# Substitutions in a minibinder against Flavobacterium pregnancy-associated plasma protein-A

A proline at the start of a target helix lies among several hydrophobic side chains of the starting design. The target is pregnancy-associated plasma protein-A from Flavobacterium, possibly a single domain of it, and the design is a 64-residue minibinder.

Target sequence: MKKIFLSAAAFLMLFSCQNDATETAPEASATLRRGCASHEVLTAQMKADPSLVLRMNKIEAFTEKAMLSGRLVNGKVEIPVVVNVLYRTTAENISLAQIQSQIDVLNKDFNAANSDYNSVPAAFSGVKANVGITFVLQSVKRRSTTTTSWSTDDSMKKSALGIVPTTPTTVLNMWSCNMGGGILGYAQFPGGASSTDGVVMDSNAFGTTGTVTAPFNLGRTATHEVGHWMNLRHIWGDATCGSDYVSDTPTHNTSNYGVPAYPHYSTCTGTPVEMTMNYMDYTDDRGMYMFSNGQKSRMAAIFVSGGARASFGI

Starting binder: MKMKKLSEEEIKELLEYFKNIYEKYKKNPSYMSKSNFELLMFLAKHFPEFRKLAKEVEEERKKR

Here is the predicted structure of the unmutated complex.
């Protein structure tokens, strides 16, 4: 639905303001696109250390074998989380309540307890997953800074200006900071260095209350980035009609933004209906609300014995 | 950050990795992700061992 039509109050205000000396244009930034930097960070890491390509290829081979073996059936996975808050302003020093609201979303989204789980279209109802991973907030660390905006260079993770990760082989570290360049977050994939492992989030996309801003105010940026941290690729495979290494997701020809009308068709072979409500697309928070069963298996594979995150000791 | 030095064995393994991707790419364009293409072009700038393969991949892209 168009912004002009959906903004009935703004529509009325626009007509009202046409008769006044004051110019009333709609808010210039009314539609924002999801900015995830995980793919770009991975590329930069591989350029800095090309042996990462070889390590990730080994992880991929293990993952394929583990998914085929059927040995992924286990008890609930529980992940301790440390949240590292870097702040210059009071607003950037996000509250414990806001932090807990993010943990609450992760626990809903990864356990099929999200309120929009039953909104998954009929075409995908046979593959929507209950992933079975829980998250427990272990602690919050805070550091004030003079840094006005952070980039994707991992400086928030280093002792000079940031907070070093807490026991990253057994704890998911999440950073909250003011990200630059329209970036909402990024994650490190399995196989990278432990000293930079974790998920980085823009503070205005962290959680569901406090300083969060629409359309990234339902905590789904973290769900998306934790997916990468658990070895999920973007659903379009970062290529035209690319592979995400998951067989029960349809082939997407590119990223999707906003909340596309359903059905949304791929331009790829067979013109499949795209799974735009998958957490690993670029849709708005309200427009993503499922993982697939194949994505569940792929995530589970990193935590089993021999997996890339086996040290988490489930 | 400066690129980490690669051993002779690592160069050989990386070259085999990209050769395998190229063979799949010839059959299906989706096998060449943006990341893999960008990295191959980068490696070819720094290591002569990758330059022939990088040229072949570029020529294959032009055919599409």
């Amino acid at each position: 639905m168009k912004k002009i039509f959906l903004s009935a109050a703004a529509f009325l205000m626009l007509f009202s303001c046409q008769n006044d000396a004051t110019e009333t244009a709609p808010e210039a930034s009314a539609t924002l696109r999801r900015g995830c930097a995980s793919h770009e960070v991975l590329t930069a890491q591989m350029k800095a250390d090309p042996s990462l390509v070889l390590r990730m290829n080994k992880i991929e081979a293990f993952t394929e074998k583990a998914m085929l073996s059927g040995r992924l059936v286990n008890g609930k996975v529980e992940i301790p989380v440390v949240v590292n808050v870097l702040y210059r302003t009071t607003a950037e020093n996000i509250s414990l309540a806001q932090i807990q609201s993010q943990i609450d979303v992760l626990n809903k989204d990864f356990n099929a307890a999200n309120s929009d789980y039953n909104s998954v279209p009929a075409a995908f109802s046979g593959v929507k997953a209950n992933v079975g991973i829980t998250f427990v907030l272990q602690s919050v660390k805070r550091r004030s800074t003079t840094t006005t905006s952070w980039s994707t260079d991992d400086s928030m993770k280093k002792s000079a200006l940031g907070i070093v990760p807490t026991t990253p082989t057994t704890v998911l570290n999440m950073w909250s900071c003011n990200m630059g360049g329209g970036i909402l977050g990024y994650a490190q994939f399995p196989g990278g260095a432990s000293s930079t492992d974790g998920v980085v989030m823009d503070s205005n996309a962290f959680g569901t209350t406090g300083t969060v801003t629409a359309p990234f105010n339902l905590g789904r940026t973290a769900t998306h980035e934790v997916g990468h941290w658990m070895n999920l690729r973007h659903i379009w495979g970062d290529a035209t009609c690319g592979s995400d290494y998951v067989s029960d997701t349809p082939t997407h020809n590119t990223s999707n933004y906003g909340v596309p009308a359903y059905p949304h068709y791929s331009t790829c072979t067979g013109t499949p209906v795209e799974m735009t409500m998958n957490y690993m697309d670029y849709t708005d928070d309200r427009g993503m609300y499922m993982f697939s069963n194949g994505q569940k298996s792929r995530m589970a594979a990193i935590f089993v014995s021999g997996g890339a995150r086996a040290s988490f000791g489930i | 950050m400066k690129m980490k030095k690669l051993s002779e064995e690592e160069i050989k393994e990386l070259l085999e990795y990209f050769k395998n991707i190229y063979e799949k790419y010839k059959k299906n364009p989706s096998y060449m992700s943006k990341s893999n293409f960008e990295l191959l072009m980068f490696l070819a700038k720094h290591f002569p061992e990758f330059r022939k393969l990088a040229k072949e991949v570029e020529e294959e892209r032009k055919k599409r």

All structures and effects on binding here are a prediction model's estimates, presumably reasonable but never measured. Each step makes substitutions in the parent sequence, meaning the best binder design so far.

## Step 1: Threonine in place of Leu39

Leu39, in the binder's second helix, rests against target Met46, Lys47 and Val53. Threonine here leaves predicted binding basically where it is, and the parent sequence stays. It keeps only the Met46 contact, suggesting that leucine's extra reach adds little.

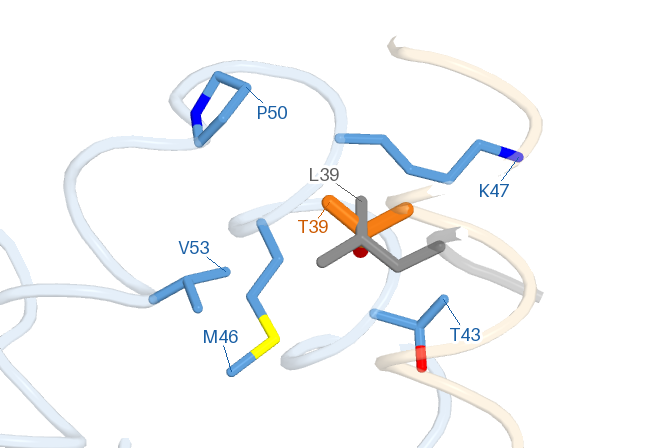
Threonine (orange) in place of Leu39 (gray), with target residues including Met46, Lys47 and Val53 in blue. Each close-up shows one of several predicted models, with close polar atoms joined by dashes; some don't hold up in repeat predictions, and the text doesn't count them.

## Step 2: Threonine in place of Ser33, proline in place of Lys34

Binder Ser33 and Lys34, where a loop enters the second helix, graze target Asp238, and Ser33 also brushes Ala239. The new pair is predicted to outperform the parent sequence and is carried forward. Both new residues meet target Ala239, and binder Ser35 gains a hydrogen bond to target His39. Proline may steady the start of the helix, though neither substitution is tested alone.

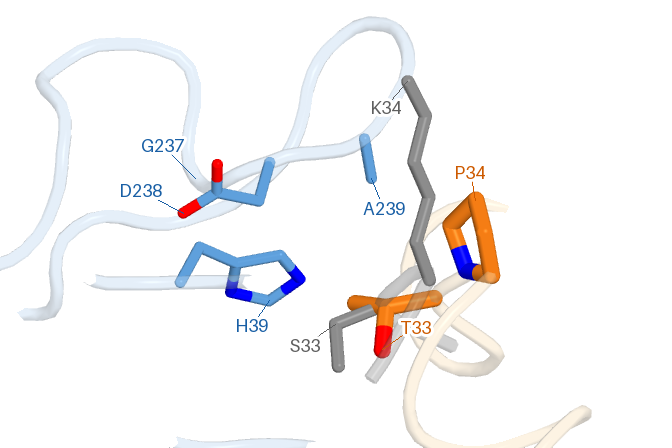
Threonine and proline in place of Ser33 and Lys34, with target His39, Asp238 and Ala239.

## Step 3: Valine in place of Glu13, tyrosine in place of Ser30

Glu13, in the binder's first helix, contacts target Leu54, while loop residue Ser30 skims target Thr240 through Gly242. Predicted affinity worsens sharply, and the pair is dropped. Valine still meets Leu54, and tyrosine lies along target Cys241 through Ser243, hydrogen bonding to the backbone. Valine's poor fit in helices or tyrosine's bulk could outweigh the added contacts.

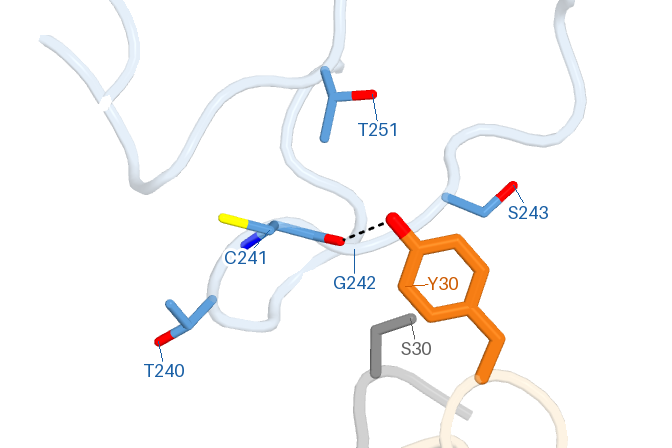
Tyrosine in place of Ser30, with target Cys241, Gly242 and Ser243.

## Step 4: Aspartate in place of Tyr17, isoleucine in place of Leu43

Binder Tyr17 covers target Val53 and Asn57, and binder Leu43 touches target Pro50. These substitutions push predicted binding downward and are discarded. Aspartate hydrogen bonds to Asn57 but leaves Val53, while isoleucine retains Pro50. Lost hydrophobic cover is a plausible cause, although either change could be responsible.

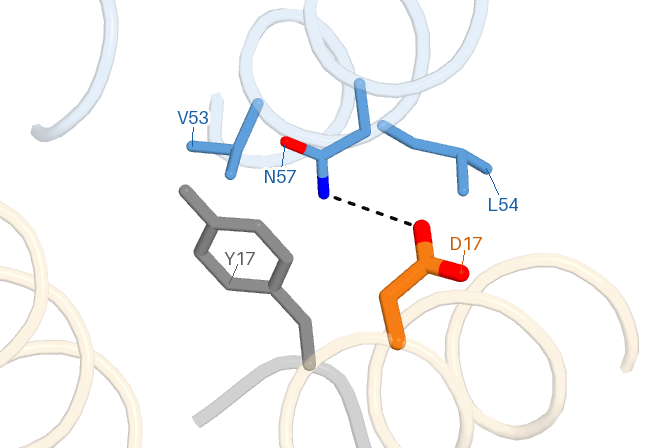
Aspartate in place of Tyr17, with target Val53, Leu54 and Asn57.

## Step 5: Tyrosine in place of Leu6

Leu6, in the binder's opening loop, sits against target Pro50. Tyrosine is predicted to underperform the parent sequence by a wide margin, so leucine stays. The ring still reaches Pro50, but binder Met3 loses its contact there, which suggests limited room around the proline.

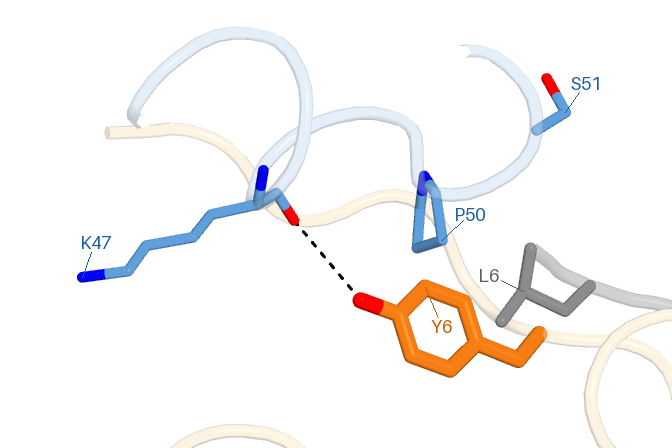
Tyrosine in place of Leu6, with target Lys47, Pro50 and Ser51.

## Step 6: Glutamine in place of Ser30, alanine in place of Phe42

Binder Ser30 skims the target loop around Cys241, and Phe42, in the second helix, leans on target Lys47. Computed affinity is maintained, and the parent sequence stands. Glutamine only grazes Cys241, as alanine does Lys47, so neither original side chain seems essential in this background.

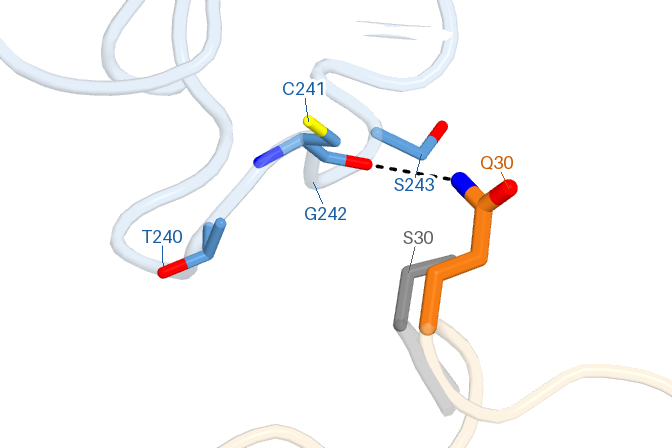
Glutamine in place of Ser30, with target Thr240 through Ser243.

## Step 7: Threonine in place of Leu39

In the current parent sequence, Leu39 contacts target Met46 and Lys47. This time threonine pushes predicted binding upward and is kept. It touches target Met46 and Val53, while binder Tyr17 gains target Leu54 and binder Phe18 gains Val53. A smaller side chain may let the first helix settle closer. Since step 1 is neutral, the benefit appears to depend on the substitutions from step 2.

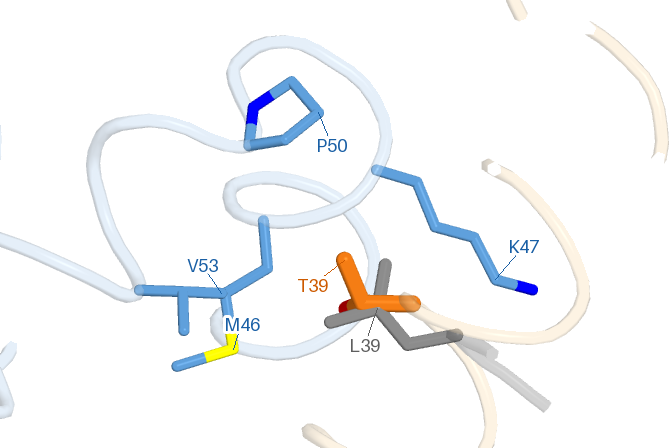
Threonine in place of Leu39, with target Met46, Lys47, Pro50 and Val53.

## Step 8: Glutamine in place of Ser30, tyrosine in place of Asn36

Binder Ser30 now makes a backbone hydrogen bond to target Tyr245, and Asn36, in the second helix, lightly meets target Met46 and Val53. The pair falls far short of the parent sequence in predicted binding and is dropped. Glutamine bonds to the target's Cys241 backbone instead, tyrosine contacts Met46, and binder Thr39 loses Val53. Crowding by tyrosine is plausible, but glutamine's earlier tolerance may not carry over.

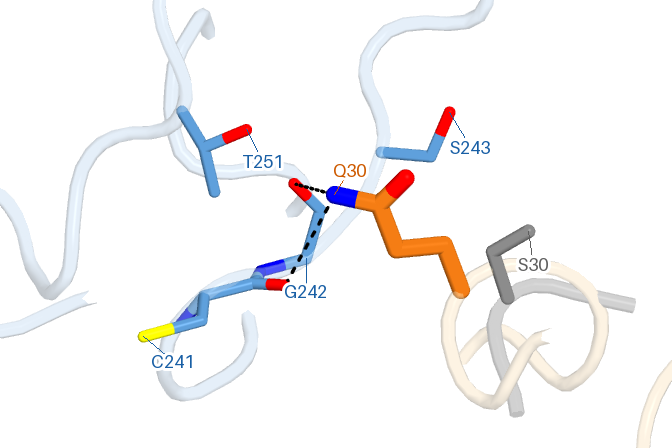
Glutamine in place of Ser30, with target Cys241, Gly242 and Ser243.

## Step 9: Methionine in place of Leu6, valine in place of Phe18

Binder Leu6 touches target Pro50, and Phe18, in the first helix, touches target Val53. Modelled affinity worsens greatly, and neither substitution is kept. Methionine retains Pro50, whereas valine has no lasting contact. Losing the ring may loosen the hydrophobic patch, though methionine could share the blame.

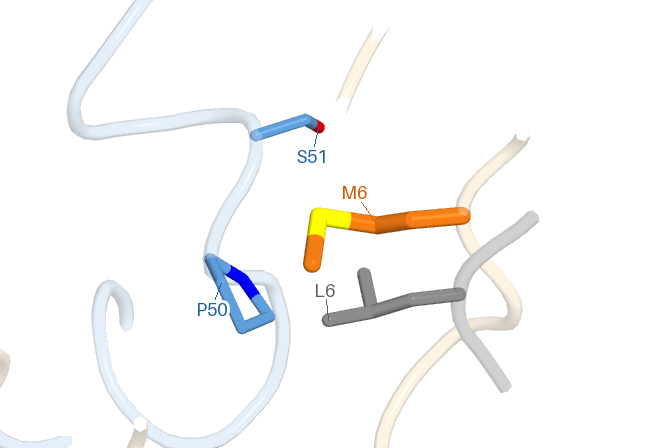
Methionine in place of Leu6, with target Pro50 and Ser51.

## Step 10: Tyrosine in place of Phe47, alanine in place of Val57

Binder Phe47, in a loop, and Val57, in the third helix, make no consistent contact with the target. Together the substitutions move predicted binding upward, and both join the parent sequence. Neither new residue engages the target, and binder Pro34 loses target His39. The contacts do not explain this gain.

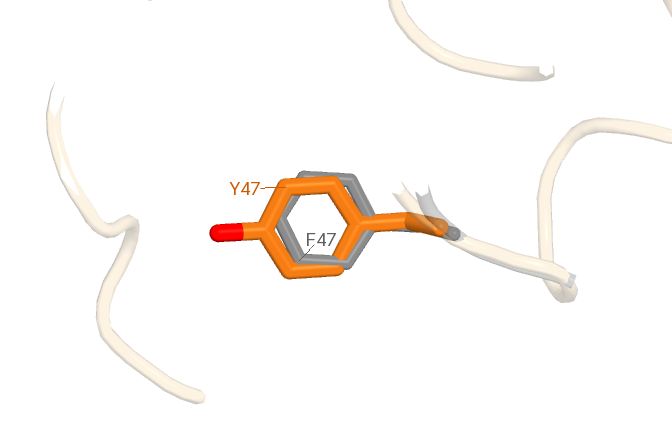
Tyrosine in place of Phe47, with no target residue near enough to draw.

## Step 11: Glutamine in place of Tyr31, glutamate in place of Lys52

Neither Tyr31, in a binder loop, nor Lys52, in its third helix, has a stable target partner. The pair is predicted to match the parent sequence, which stays. The replacements also lack partners, probably explaining why even a charge reversal matters little.

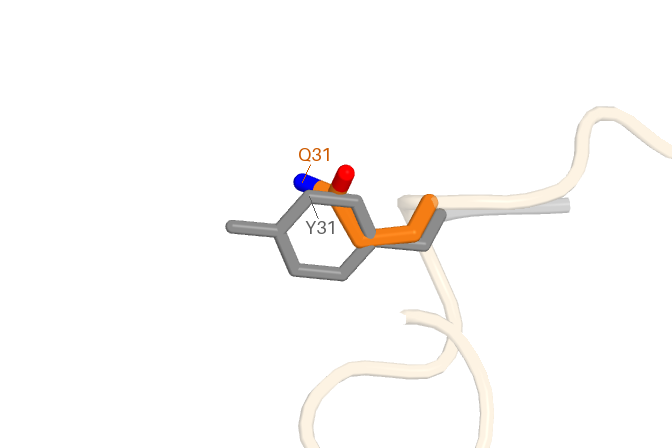
Glutamine in place of Tyr31, with no target residue within drawing range.

## Step 12: Glutamine in place of Tyr31

Binder Tyr31, which does not engage the target, now changes alone. Expected affinity holds level, and tyrosine is retained. Glutamine forms no lasting contact either, and the result suggests that step 11 hides no opposing effects.

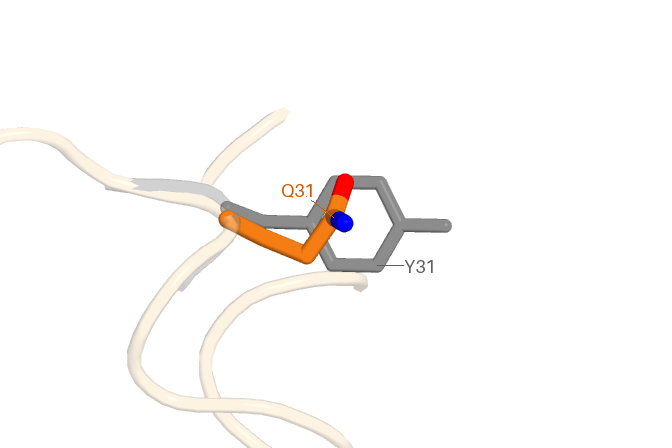
Glutamine in place of Tyr31, with no target residue close enough to show.

## Step 13: Valine in place of Met3, tyrosine in place of Phe42

Binder Met3 reaches from the opening loop to target Pro50, and binder Phe42 meets target Lys47. The substitutions push predicted binding downward and are set aside. Tyrosine keeps Lys47, but valine meets target Ala48 instead of Pro50, which binder Thr39 also loses. Uncovering the proline may be the cost, though neither change is isolated.

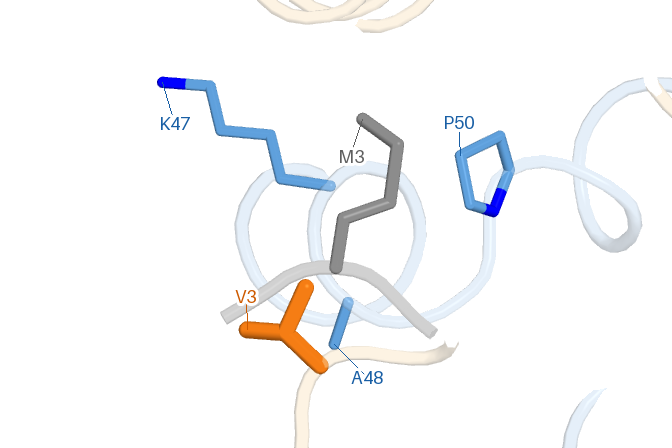
Valine in place of Met3, with target Lys47, Ala48 and Pro50.

## Step 14: Phenylalanine in place of both Met3 and Glu13

Binder Met3 contacts target Pro50, while Glu13 now only brushes target Leu54. This pair is predicted to underperform the parent sequence badly and is dropped. The rings merely graze target Ala48 and Leu54, respectively, and binder Thr39 again loses Pro50. Poorer cover of the proline may contribute, as may losing the glutamate.

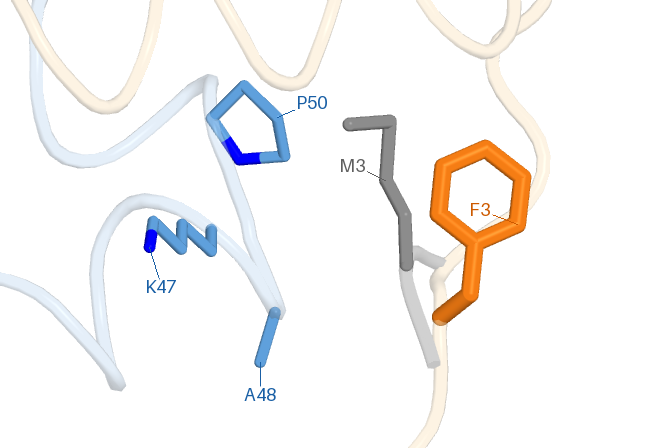
Phenylalanine in place of Met3, with target Lys47, Ala48 and Pro50.

## Step 15: Glutamine in place of Tyr31, alanine in place of Phe42

Binder Tyr31 has no regular partner, and Phe42 lies against target Lys47. Predicted affinity is about the same, leaving the parent sequence unchanged. Glutamine stays unengaged and alanine still contacts Lys47, so both rings appear dispensable.

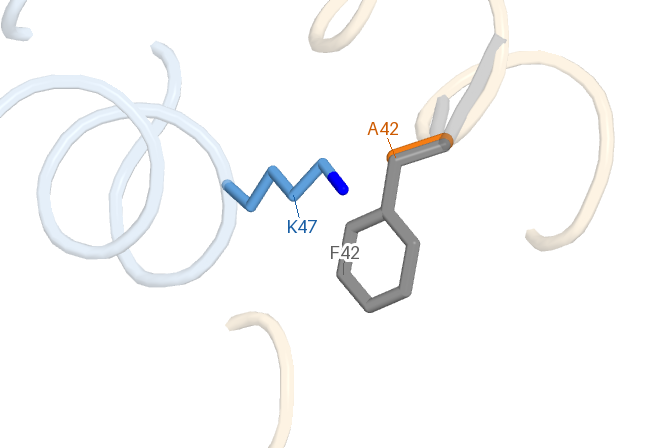
Alanine in place of Phe42, with target Lys47.

## Step 16: Leucine in place of Ser35

Ser35, early in the binder's second helix, hydrogen bonds to target His39 and Thr43. Leucine drives predicted binding steeply downward, so serine stays. Leucine contacts target Leu42, Thr43 and Met46 but cannot make those bonds, and binder Ser30 and Thr33 lose target Tyr245. The small hydroxyl side chain probably both anchors the helix and lets the adjoining loop seat.

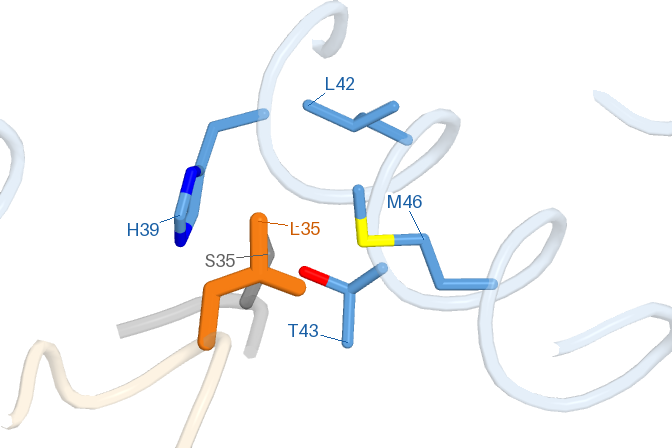
Leucine in place of Ser35, with target His39, Leu42, Thr43 and Met46.

## Step 17: Alanine in place of Phe42

Binder Phe42, resting on target Lys47, changes alone. Alanine matches the parent sequence in predicted binding and is not adopted. It preserves the Lys47 contact, suggesting that a methyl group suffices here.

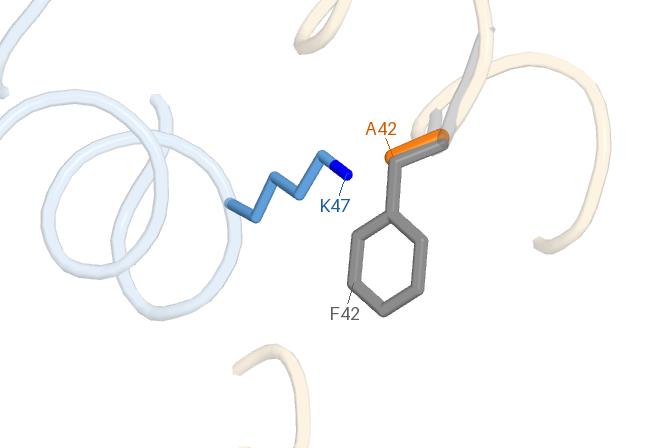
Alanine in place of Phe42, beside target Lys47.

## The resulting design and what the predictions favor

The best design comes from step 10: MKMKKLSEEEIKELLEYFKNIYEKYKKNPSYMTPSNFETLMFLAKHYPEFRKLAKEAEEERKKR

It carries threonine in place of both Ser33 and Leu39, proline in place of Lys34, tyrosine in place of Phe47 and alanine in place of Val57. Its predicted binding is far better than the starting design's, and its interface is modelled with confidence.

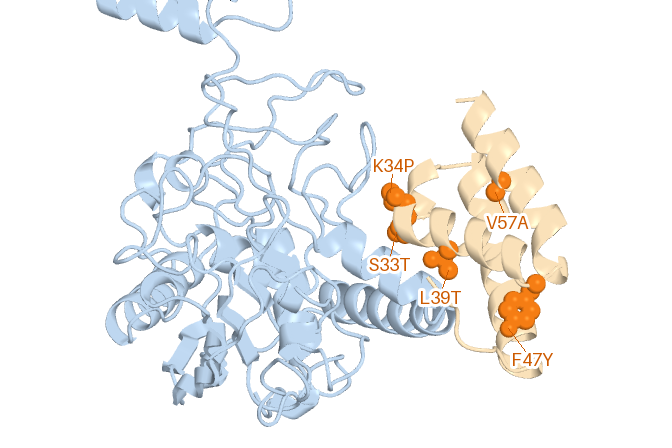
The final complex, with the target pale blue, the binder pale orange and side chains that differ from the start as orange spheres.

The predictions favor close hydrophobic cover of target Pro50 by binder Met3, Leu6, Leu14 and Leu43, with aromatic Tyr17 and Phe18 over target Val53. Binder Lys4 and Glu38 form salt bridges to target Asp49 and Lys47, respectively, although neither is tested by substitution.

Around the start of the binder's second helix, they favor compact residues: Ser35 for its hydrogen bonds, Thr33 and Pro34 against target Tyr245 and Asp238, and Thr39 once that pair is present. Binder Tyr47 and Ala57 help as a pair for unexplained reasons, while position 31 tolerates glutamine and position 42 alanine.

The clearest choices to avoid in the binder are tyrosine at position 6 and leucine at 35. Replacing Met3, Glu13, Tyr17 or Phe18, or enlarging Asn36, also looks unfavorable in the predictions, though that evidence comes only from paired substitutions.